Researcher: The target is a thioredoxin-like protein from Dielma fastidiosa, possibly one domain of it: MKKFKLIQLNGDVCAGCAQNLPVVRQVLANRDDCDFVEIGELEEIAKIVRRYGLTHLPALVLLGNNEFIGEVHGYQPEEILAVWLDAKIEQFNRQGERA

The starting nanobody, numbered sequentially like the target, is: QVQLQESGGGLVQAGGSLRLSCAASGSGFYITAMGWYRQAPGKEREFVAGINLVGDTDYADSVKGRFTISRDNAKNTVYLQMNSLKPEDTAVYYCAVNAGNRLRRPLNLESTYNYWGQGTQVTVSS

Co-folded model of the target and the binder:
Amino acid sequence: MKKFKLIQLNGDVCAGCAQNLPVVRQVLANRDDCDFVEIGELEEIAKIVRRYGLTHLPALVLLGNNEFIGEVHGYQPEEILAVWLDAKIEQFNRQGERA
Amino acid sequence: QVQLQESGGGLVQAGGSLRLSCAASGSGFYITAMGWYRQAPGKEREFVAGINLVGDTDYADSVKGRFTISRDNAKNTVYLQMNSLKPEDTAVYYCAVNAGNRLRRPLNLESTYNYWGQGTQVTVSS
Repeated sequence: MKKFKLIQLNGDVCAGCAQNLPVVRQVLANRDDCDFVEIGELEEIAKIVRRYGLTHLPALVLLGNNEFIGEVHGYQPEEILAVWLDAKIEQFNRQGERA
Repeated sequence: QVQLQESGGGLVQAGGSLRLSCAASGSGFYITAMGWYRQAPGKEREFVAGINLVGDTDYADSVKGRFTISRDNAKNTVYLQMNSLKPEDTAVYYCAVNAGNRLRRPLNLESTYNYWGQGTQVTVSS
């Protein structure tokens, strides 16, 4: 189990969320520290919403050591998603080093 | 687009029970809130009960302790268990849902719900 996990919320809940899949695969192709999981079952999504206190259903959720560290709404192009992911992972790793 | 199909209405004696069901079908968005409204002849439509995706519930004061709302997320179905029915409960009961991504809308506002069923008649005889 890798330190980071990117969760994509699929199914009827997010028009265009399935369009993120090829982008996510390209962004994750050059790293080995992040698992990828797709979730489409409403009850599993409800558990995520309750656990992390979300107010809106995101397209992507990013966890570090099972802690919520970021979310993405709607479709994002590859360059934007890659920069976002790098920044979140770098920020989380720096905070862990200082603790 | 979401379509709603209510069932479970009918005629029942005062003190009796009924269970209403409403199945949501279609494509697009998750059903993040589900609720029941009712309208008696000559009256405005009123809120009965609501439930959201995370399990929060709300009830009209007139039904608290007698009615229970629940949902089955795998079936996109909401239920209203109605116990200790009174003649004042006689009305057309409407299922309503929010199909969208906002999770914590006020459950007792009509503006929370963007899709409505055709209604099912509940008649409570004395």

Where does it sit?

Modeller: Against target helix residues from Leu42 to Arg50 and loops including Asn10 to Val13 and Gly53 to Pro58. The nanobody brings all three CDR loops, plus framework Asn73, which hydrogen-bonds to target Glu43. Every structure and binding effect here is a prediction, presumably a reasonable guess, and none is measured.

Researcher: Each round changes the parent, the best design so far. What does L103E, in CDR3, do?

Modeller: It is predicted to bind worse. Binder Leu103 nestles among target Val49, Leu54, Thr55, His56 and Leu57, with a backbone hydrogen bond to Thr55. The variant has no reliable placement, but burying a charge in this largely nonpolar patch is probably costly.

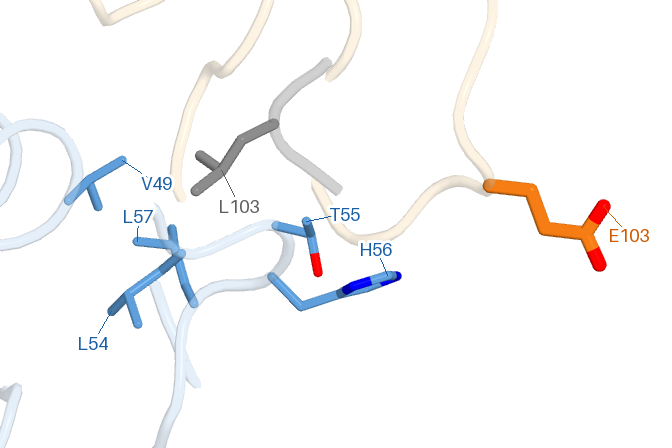
L103E overlaid on the parent's pose by target Val49 and Leu54 to Leu57, with the old side chain gray, the new orange and target residues blue. Only one of the repeated predictions is pictured each time, with dashes for its possible hydrogen bonds; a bond that most other predictions lack is treated as absent in the text.

Researcher: And L103Y?

Modeller: That too is predicted to bind worse, and its position is uncertain. Tyrosine is uncharged, but its rigid ring may not fit where leucine does.

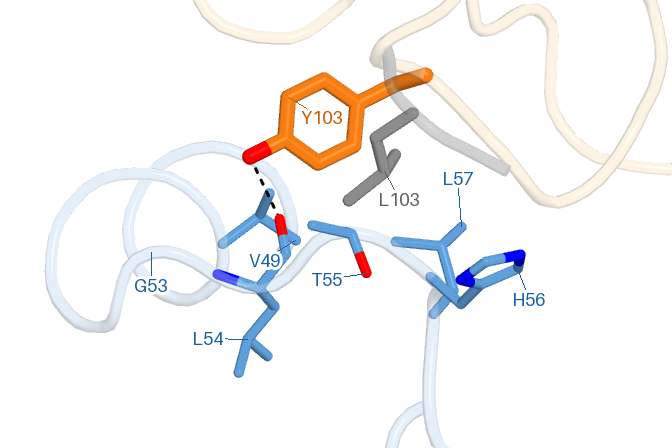
L103Y with target Val49 and Gly53 to Leu57.

Researcher: What about Y30L in CDR1 with V54F in CDR2?

Modeller: The pair is predicted to bind worse. Binder Tyr30 hydrogen-bonds to the target's Asn10 backbone and rests against Val13, Leu42, Ile45 and Leu57, while binder Val54 meets target Val49 and Arg50. Leucine lacks the hydroxyl and phenylalanine adds bulk, but without a dependable pose neither can be singled out.

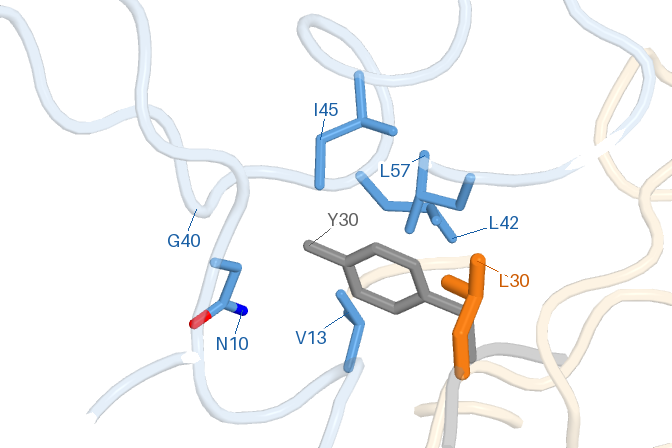
Y30L with target Asn10, Val13, Leu42, Ile45 and Leu57.

Researcher: G28T with L53N, in those same loops?

Modeller: Predicted binding is worse, with no clear docking. Binder Gly28 only grazes target Asp12 to Ala15, whereas binder Leu53 covers target Leu42 and Ala46. An amide may suit that greasy surface poorly, though threonine could also restrict CDR1's backbone.

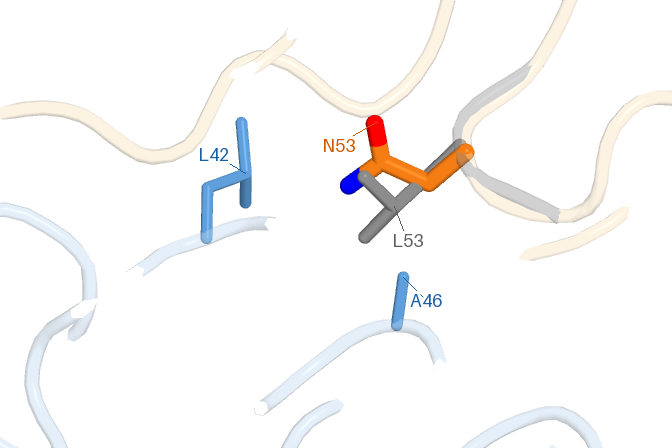
L53N overlaid on the parent's pose by target Leu42 and Ala46.

Researcher: How does V54N fare with R102M in CDR3?

Modeller: It is predicted to bind worse and cannot be placed reliably. The swaps put a polar group where the binder meets target Val49 and remove the charge from binder Arg102, which leans on target His56. Either could matter.

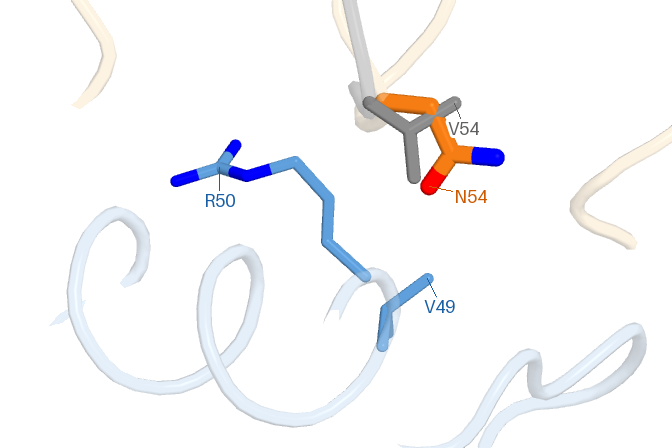
V54N with target Val49 and Arg50.

Researcher: Suppose we combine G28I and G100Y.

Modeller: The prediction is worse binding, with an unresolved pose. Binder Gly28 skims the target's Asp12 loop, and Gly100 in CDR3 skims target Leu57. Large side chains could crowd the interface or alter loop shapes that glycine permits.

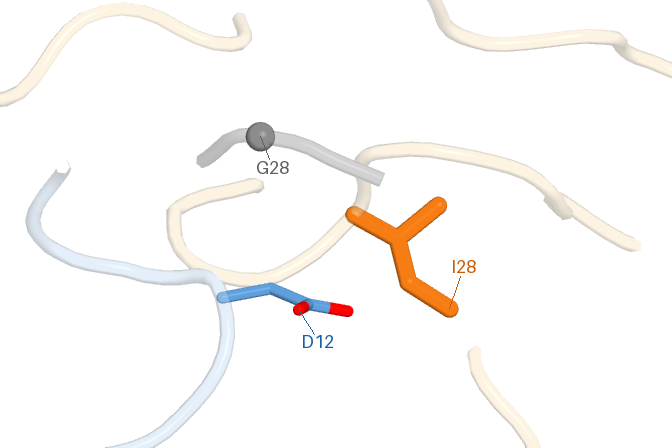
G28I overlaid on the parent's pose by target Asp12.

Researcher: What happens with S27K and Y30W, both in CDR1?

Modeller: Binding is predicted to be about the same, so the parent stays. Binder Trp30 keeps tyrosine's nonpolar partners and spreads onto target Leu9, Asn10 and Gly11, but loses the hydrogen bond to Asn10. Binder Ser27 brushes target Asp12, while Lys27 finds no lasting partner. Broader contact may offset the lost bond.

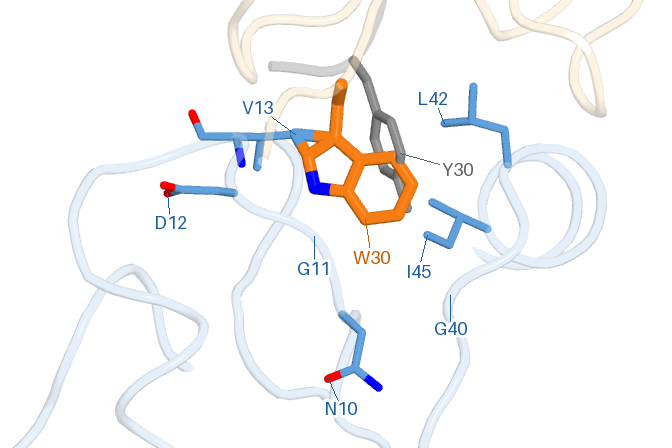
Y30W with target Asn10 to Val13, Leu42 and Ile45.

Researcher: And L53Y alone?

Modeller: It is predicted to bind worse. Binder Leu53's fit against target Leu42 and Ala46 gives way to an uncertain pose. This single swap suggests that the helix face favors leucine's shape over a longer, hydroxyl-tipped ring.

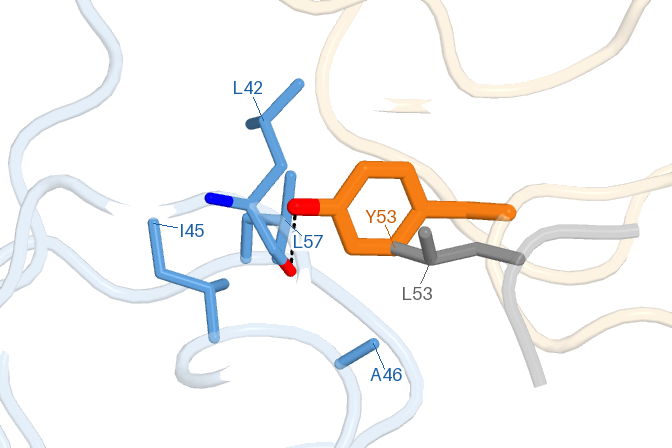
L53Y with target Leu42, Ile45, Ala46 and Leu57.

Researcher: What if L53Y comes with R102I?

Modeller: Again the design is predicted to bind worse, without settling into place. Isoleucine replaces the arginine beside target His56, but L53Y is unfavorable alone, so isoleucine's own effect is unclear.

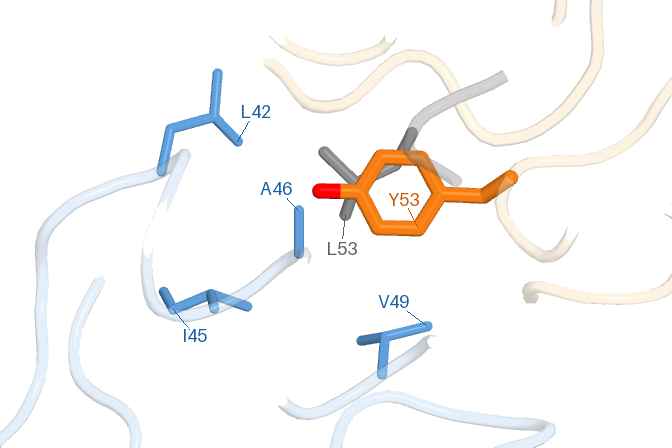
L53Y with target Leu42, Ile45, Ala46 and Val49.

Researcher: Y30V together with L103R?

Modeller: They are predicted to bind worse, and no trustworthy arrangement emerges. Valine has neither the reach nor the hydroxyl of binder Tyr30, and arginine brings charge to the patch by target Val49 and Leu57. Both are plausible causes.

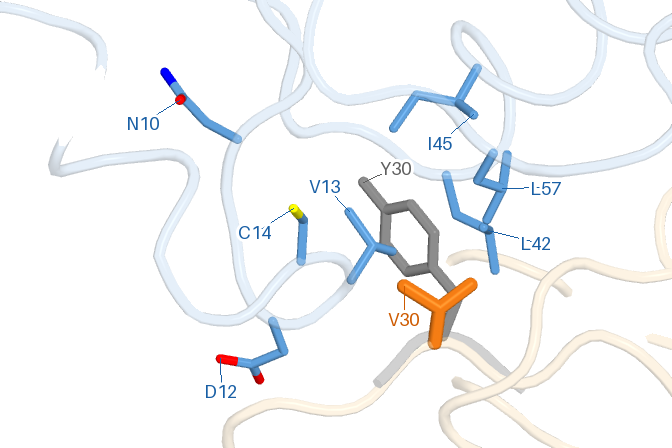
Y30V overlaid on the parent's pose by target Asn10, Val13, Leu42, Ile45 and Leu57.

Researcher: And L53Y with R102Y?

Modeller: Worse binding is predicted, with the docking in doubt. An aromatic ring could in principle stack on target His56, but nothing shows binder Tyr102 doing so or making up for Tyr53.

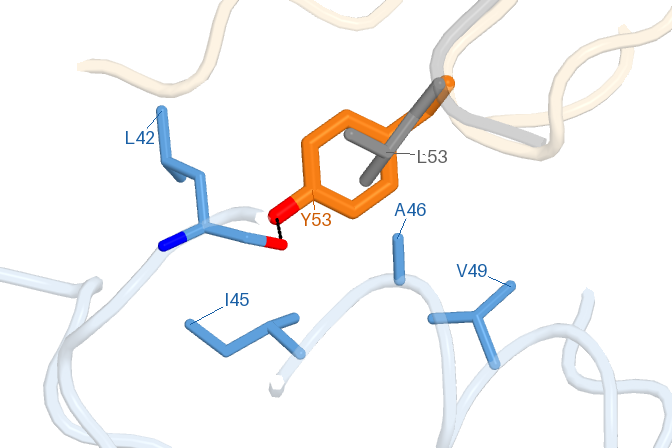
L53Y with target Leu42, Ile45, Ala46 and Val49.

Researcher: What do S27R and F29R do in CDR1?

Modeller: This design is predicted to bind better and becomes the parent. The contacts hardly explain it: before and after, binder position 27 only brushes target Asp12, and position 29 brushes Asp12 and Val13. Positive charge near the acidic Asp12 may help, but neither swap can take the credit alone.

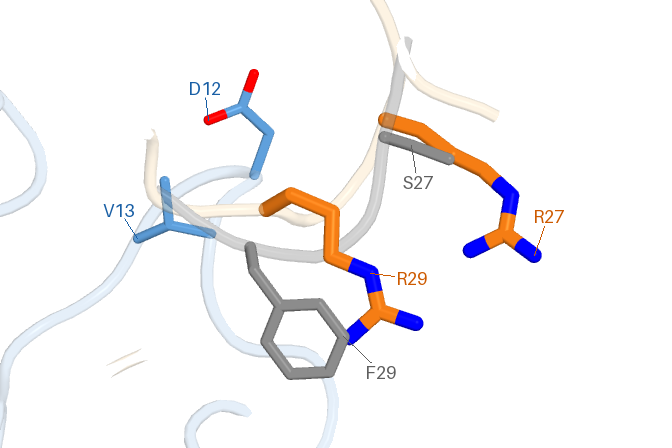
S27R and F29R with target Asp12 and Val13.

Researcher: On that parent, what about Y30K?

Modeller: It is predicted to bind far better and is carried forward. In the parent, binder Tyr30 lies against target Val13, Leu42, Ile45 and Leu57. Lys30 keeps Ile45 and Leu57, runs along Asn10, Gly11 and Asp12, and hydrogen-bonds to Asp12 through its own backbone.

Other binder residues engage too. Gly28 forms a backbone-to-backbone hydrogen bond with target Val13, Asn101 bonds to the backbone of target Asp12, and Arg29 now makes a salt bridge with Asp12. Lysine's long, flexible chain probably preserves some nonpolar contact while letting CDR1 settle against this loop.

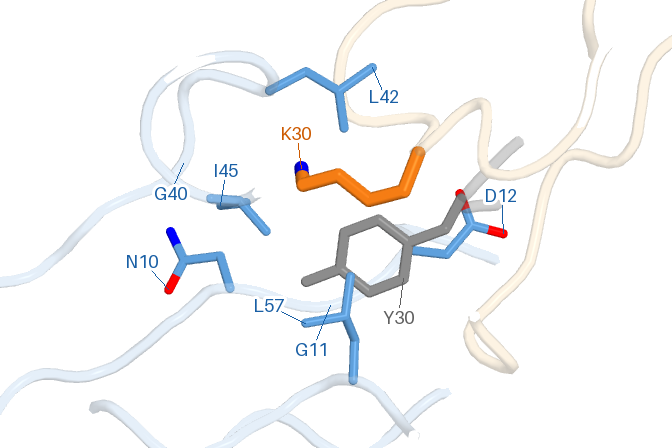
Y30K with target Asn10 to Asp12, Leu42, Ile45 and Leu57.

Researcher: How does L103Y do in this background?

Modeller: It is predicted to bind far worse. The parent's Leu103 still fills the patch by target Val49 and Leu57, and with tyrosine the placement becomes unreliable. The new CDR1 contacts apparently cannot compensate.

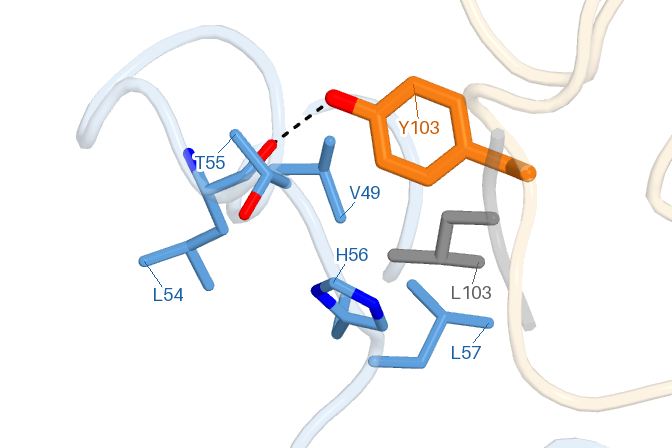
L103Y with target Val49 and Leu54 to Leu57.

Researcher: And R29N with L103F?

Modeller: Far worse binding is predicted, with no convincing pose. Asparagine cannot make binder Arg29's salt bridge to target Asp12, and phenylalanine may misfit the Leu103 site as tyrosine seems to. Their effects cannot be separated.

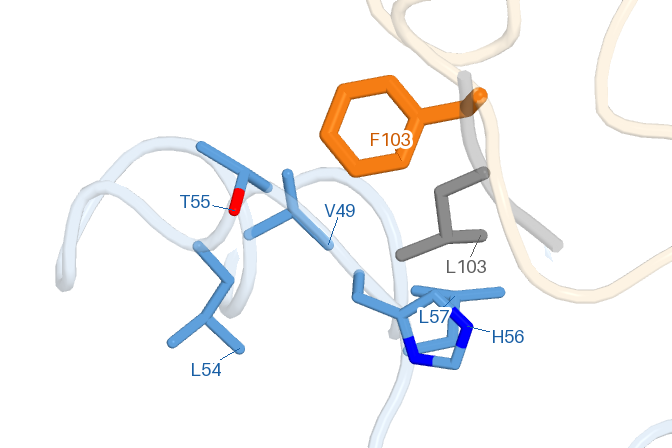
L103F with target Val49 and Leu54 to Leu57.

Researcher: What about K30Y with N101S in CDR3?

Modeller: That combination is predicted to bind far worse. Binder Tyr30 hydrogen-bonds to the backbone of target Asn10 and Gly11, and Ser101 keeps asparagine's backbone bond to target Leu57, but both lose Asp12. Also gone are binder Gly28's bond to Val13, Arg29's salt bridge and Val54's contact with target Val49. Binder Thr32 newly meets Leu57, yet the lost network around Asp12 seems to count for more.

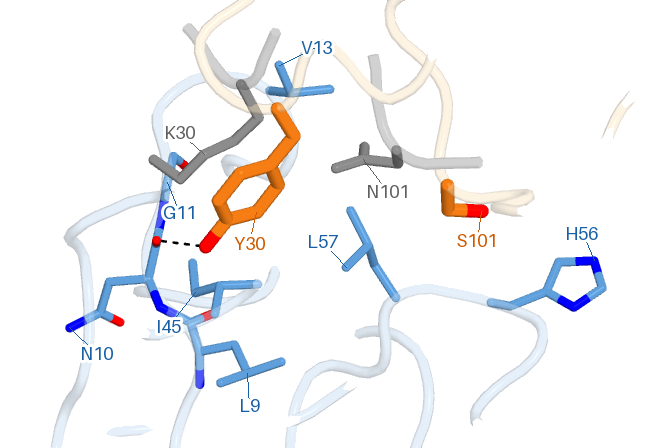
K30Y and N101S with target Asn10, Gly11, Val13, Ile45 and Leu57.

Researcher: L103N?

Modeller: It is predicted to bind far worse, with an ill-defined pose. Asparagine is close to leucine in size, so its polarity is the likely problem beside target Val49, Leu54 and Leu57.

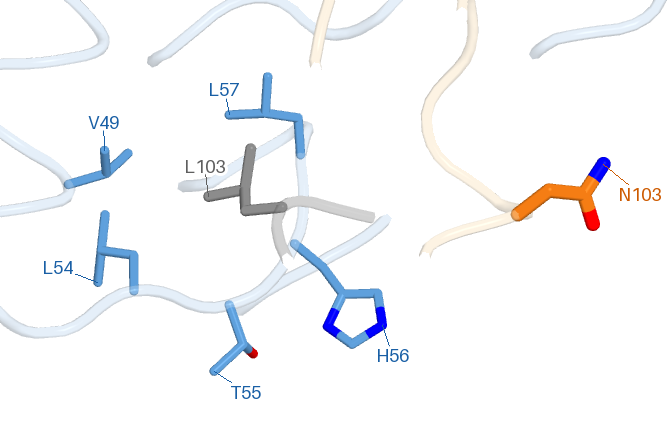
L103N overlaid on the parent's pose by target Val49 and Leu54 to Leu57.

Researcher: I31T in CDR1, together with N101S?

Modeller: The variant is predicted to bind worse. Binder position 31 only grazes target Leu42 either way. Ser101 keeps the backbone bond to target Leu57 but loses asparagine's side-chain hold on Asp12. Binder Arg29 loses its salt bridge, and Gly28's backbone bond shifts from target Val13 to Asp12. Serine may be too short to support this network, though I31T could contribute.

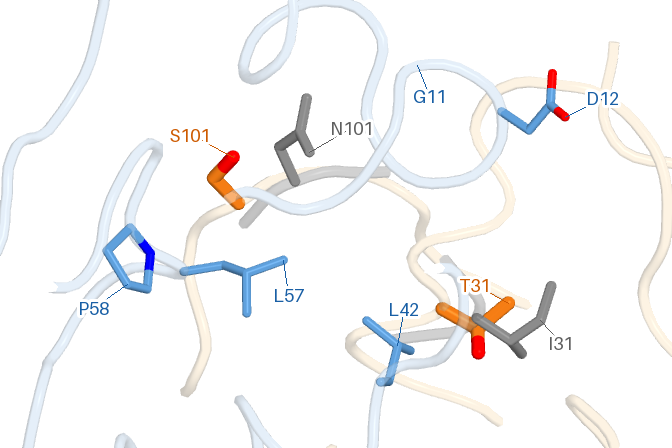
I31T and N101S with target Gly11, Asp12, Leu42, Leu57 and Pro58.

Researcher: And L103I?

Modeller: It is predicted to bind far worse. Binder Ile103 keeps the backbone bond to target Thr55 and touches Val49, His56 and Leu57, but no longer reaches Leu54. In CDR1, Gly28 loses its bond to target Val13, Lys30 its bond to Asp12, and Arg29 its close fit against Asp12. Branching nearer the backbone may shift how the whole nanobody sits.

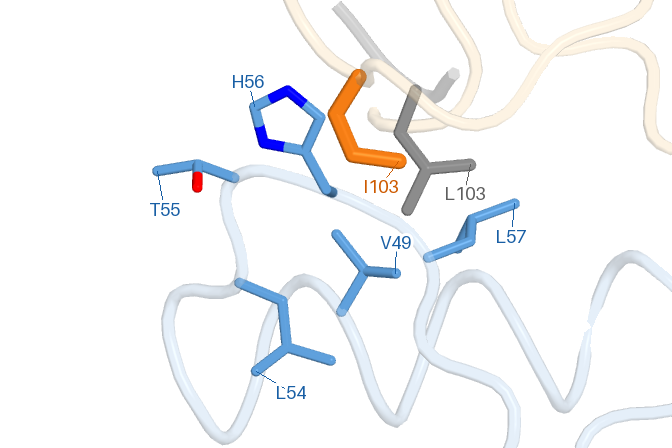
L103I with target Val49 and Leu54 to Leu57.

Researcher: Which design comes out best overall?

Modeller: The one carrying S27R, F29R and Y30K. It is predicted to bind far better than the start, though confidence in its interface is only moderate.

Its sequence is: QVQLQESGGGLVQAGGSLRLSCAASGRGRKITAMGWYRQAPGKEREFVAGINLVGDTDYADSVKGRFTISRDNAKNTVYLQMNSLKPEDTAVYYCAVNAGNRLRRPLNLESTYNYWGQGTQVTVSS

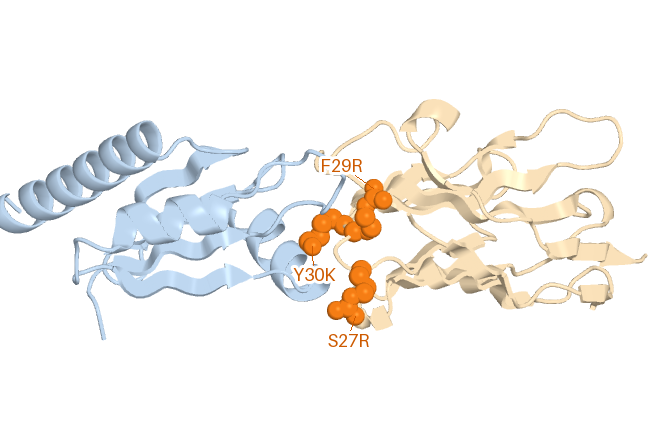
The final complex, with the target pale blue, the binder pale orange and side chains that differ from the start as orange spheres.

Researcher: So what does this target want from a binder?

Modeller: The predictions favor leucine at binder position 103, against target Val49 and Leu54 to Leu57, where charged, polar and aromatic replacements, and even isoleucine, look unfavorable. They also favor leucine over tyrosine at 53, on target Leu42 and Ala46.

At the target's Asp12 loop, they favor flexible Lys30 over tyrosine, with Arg29 supplying a salt bridge and Gly28 and Asn101 bonding to the target's backbone. Binder Arg27, Val54, Gly100 and Arg102 seem worth keeping, though swaps there come only in pairs. Avoid reshaping the nonpolar contacts, or trading away the hydrogen bonds around Asp12 for extra bulk.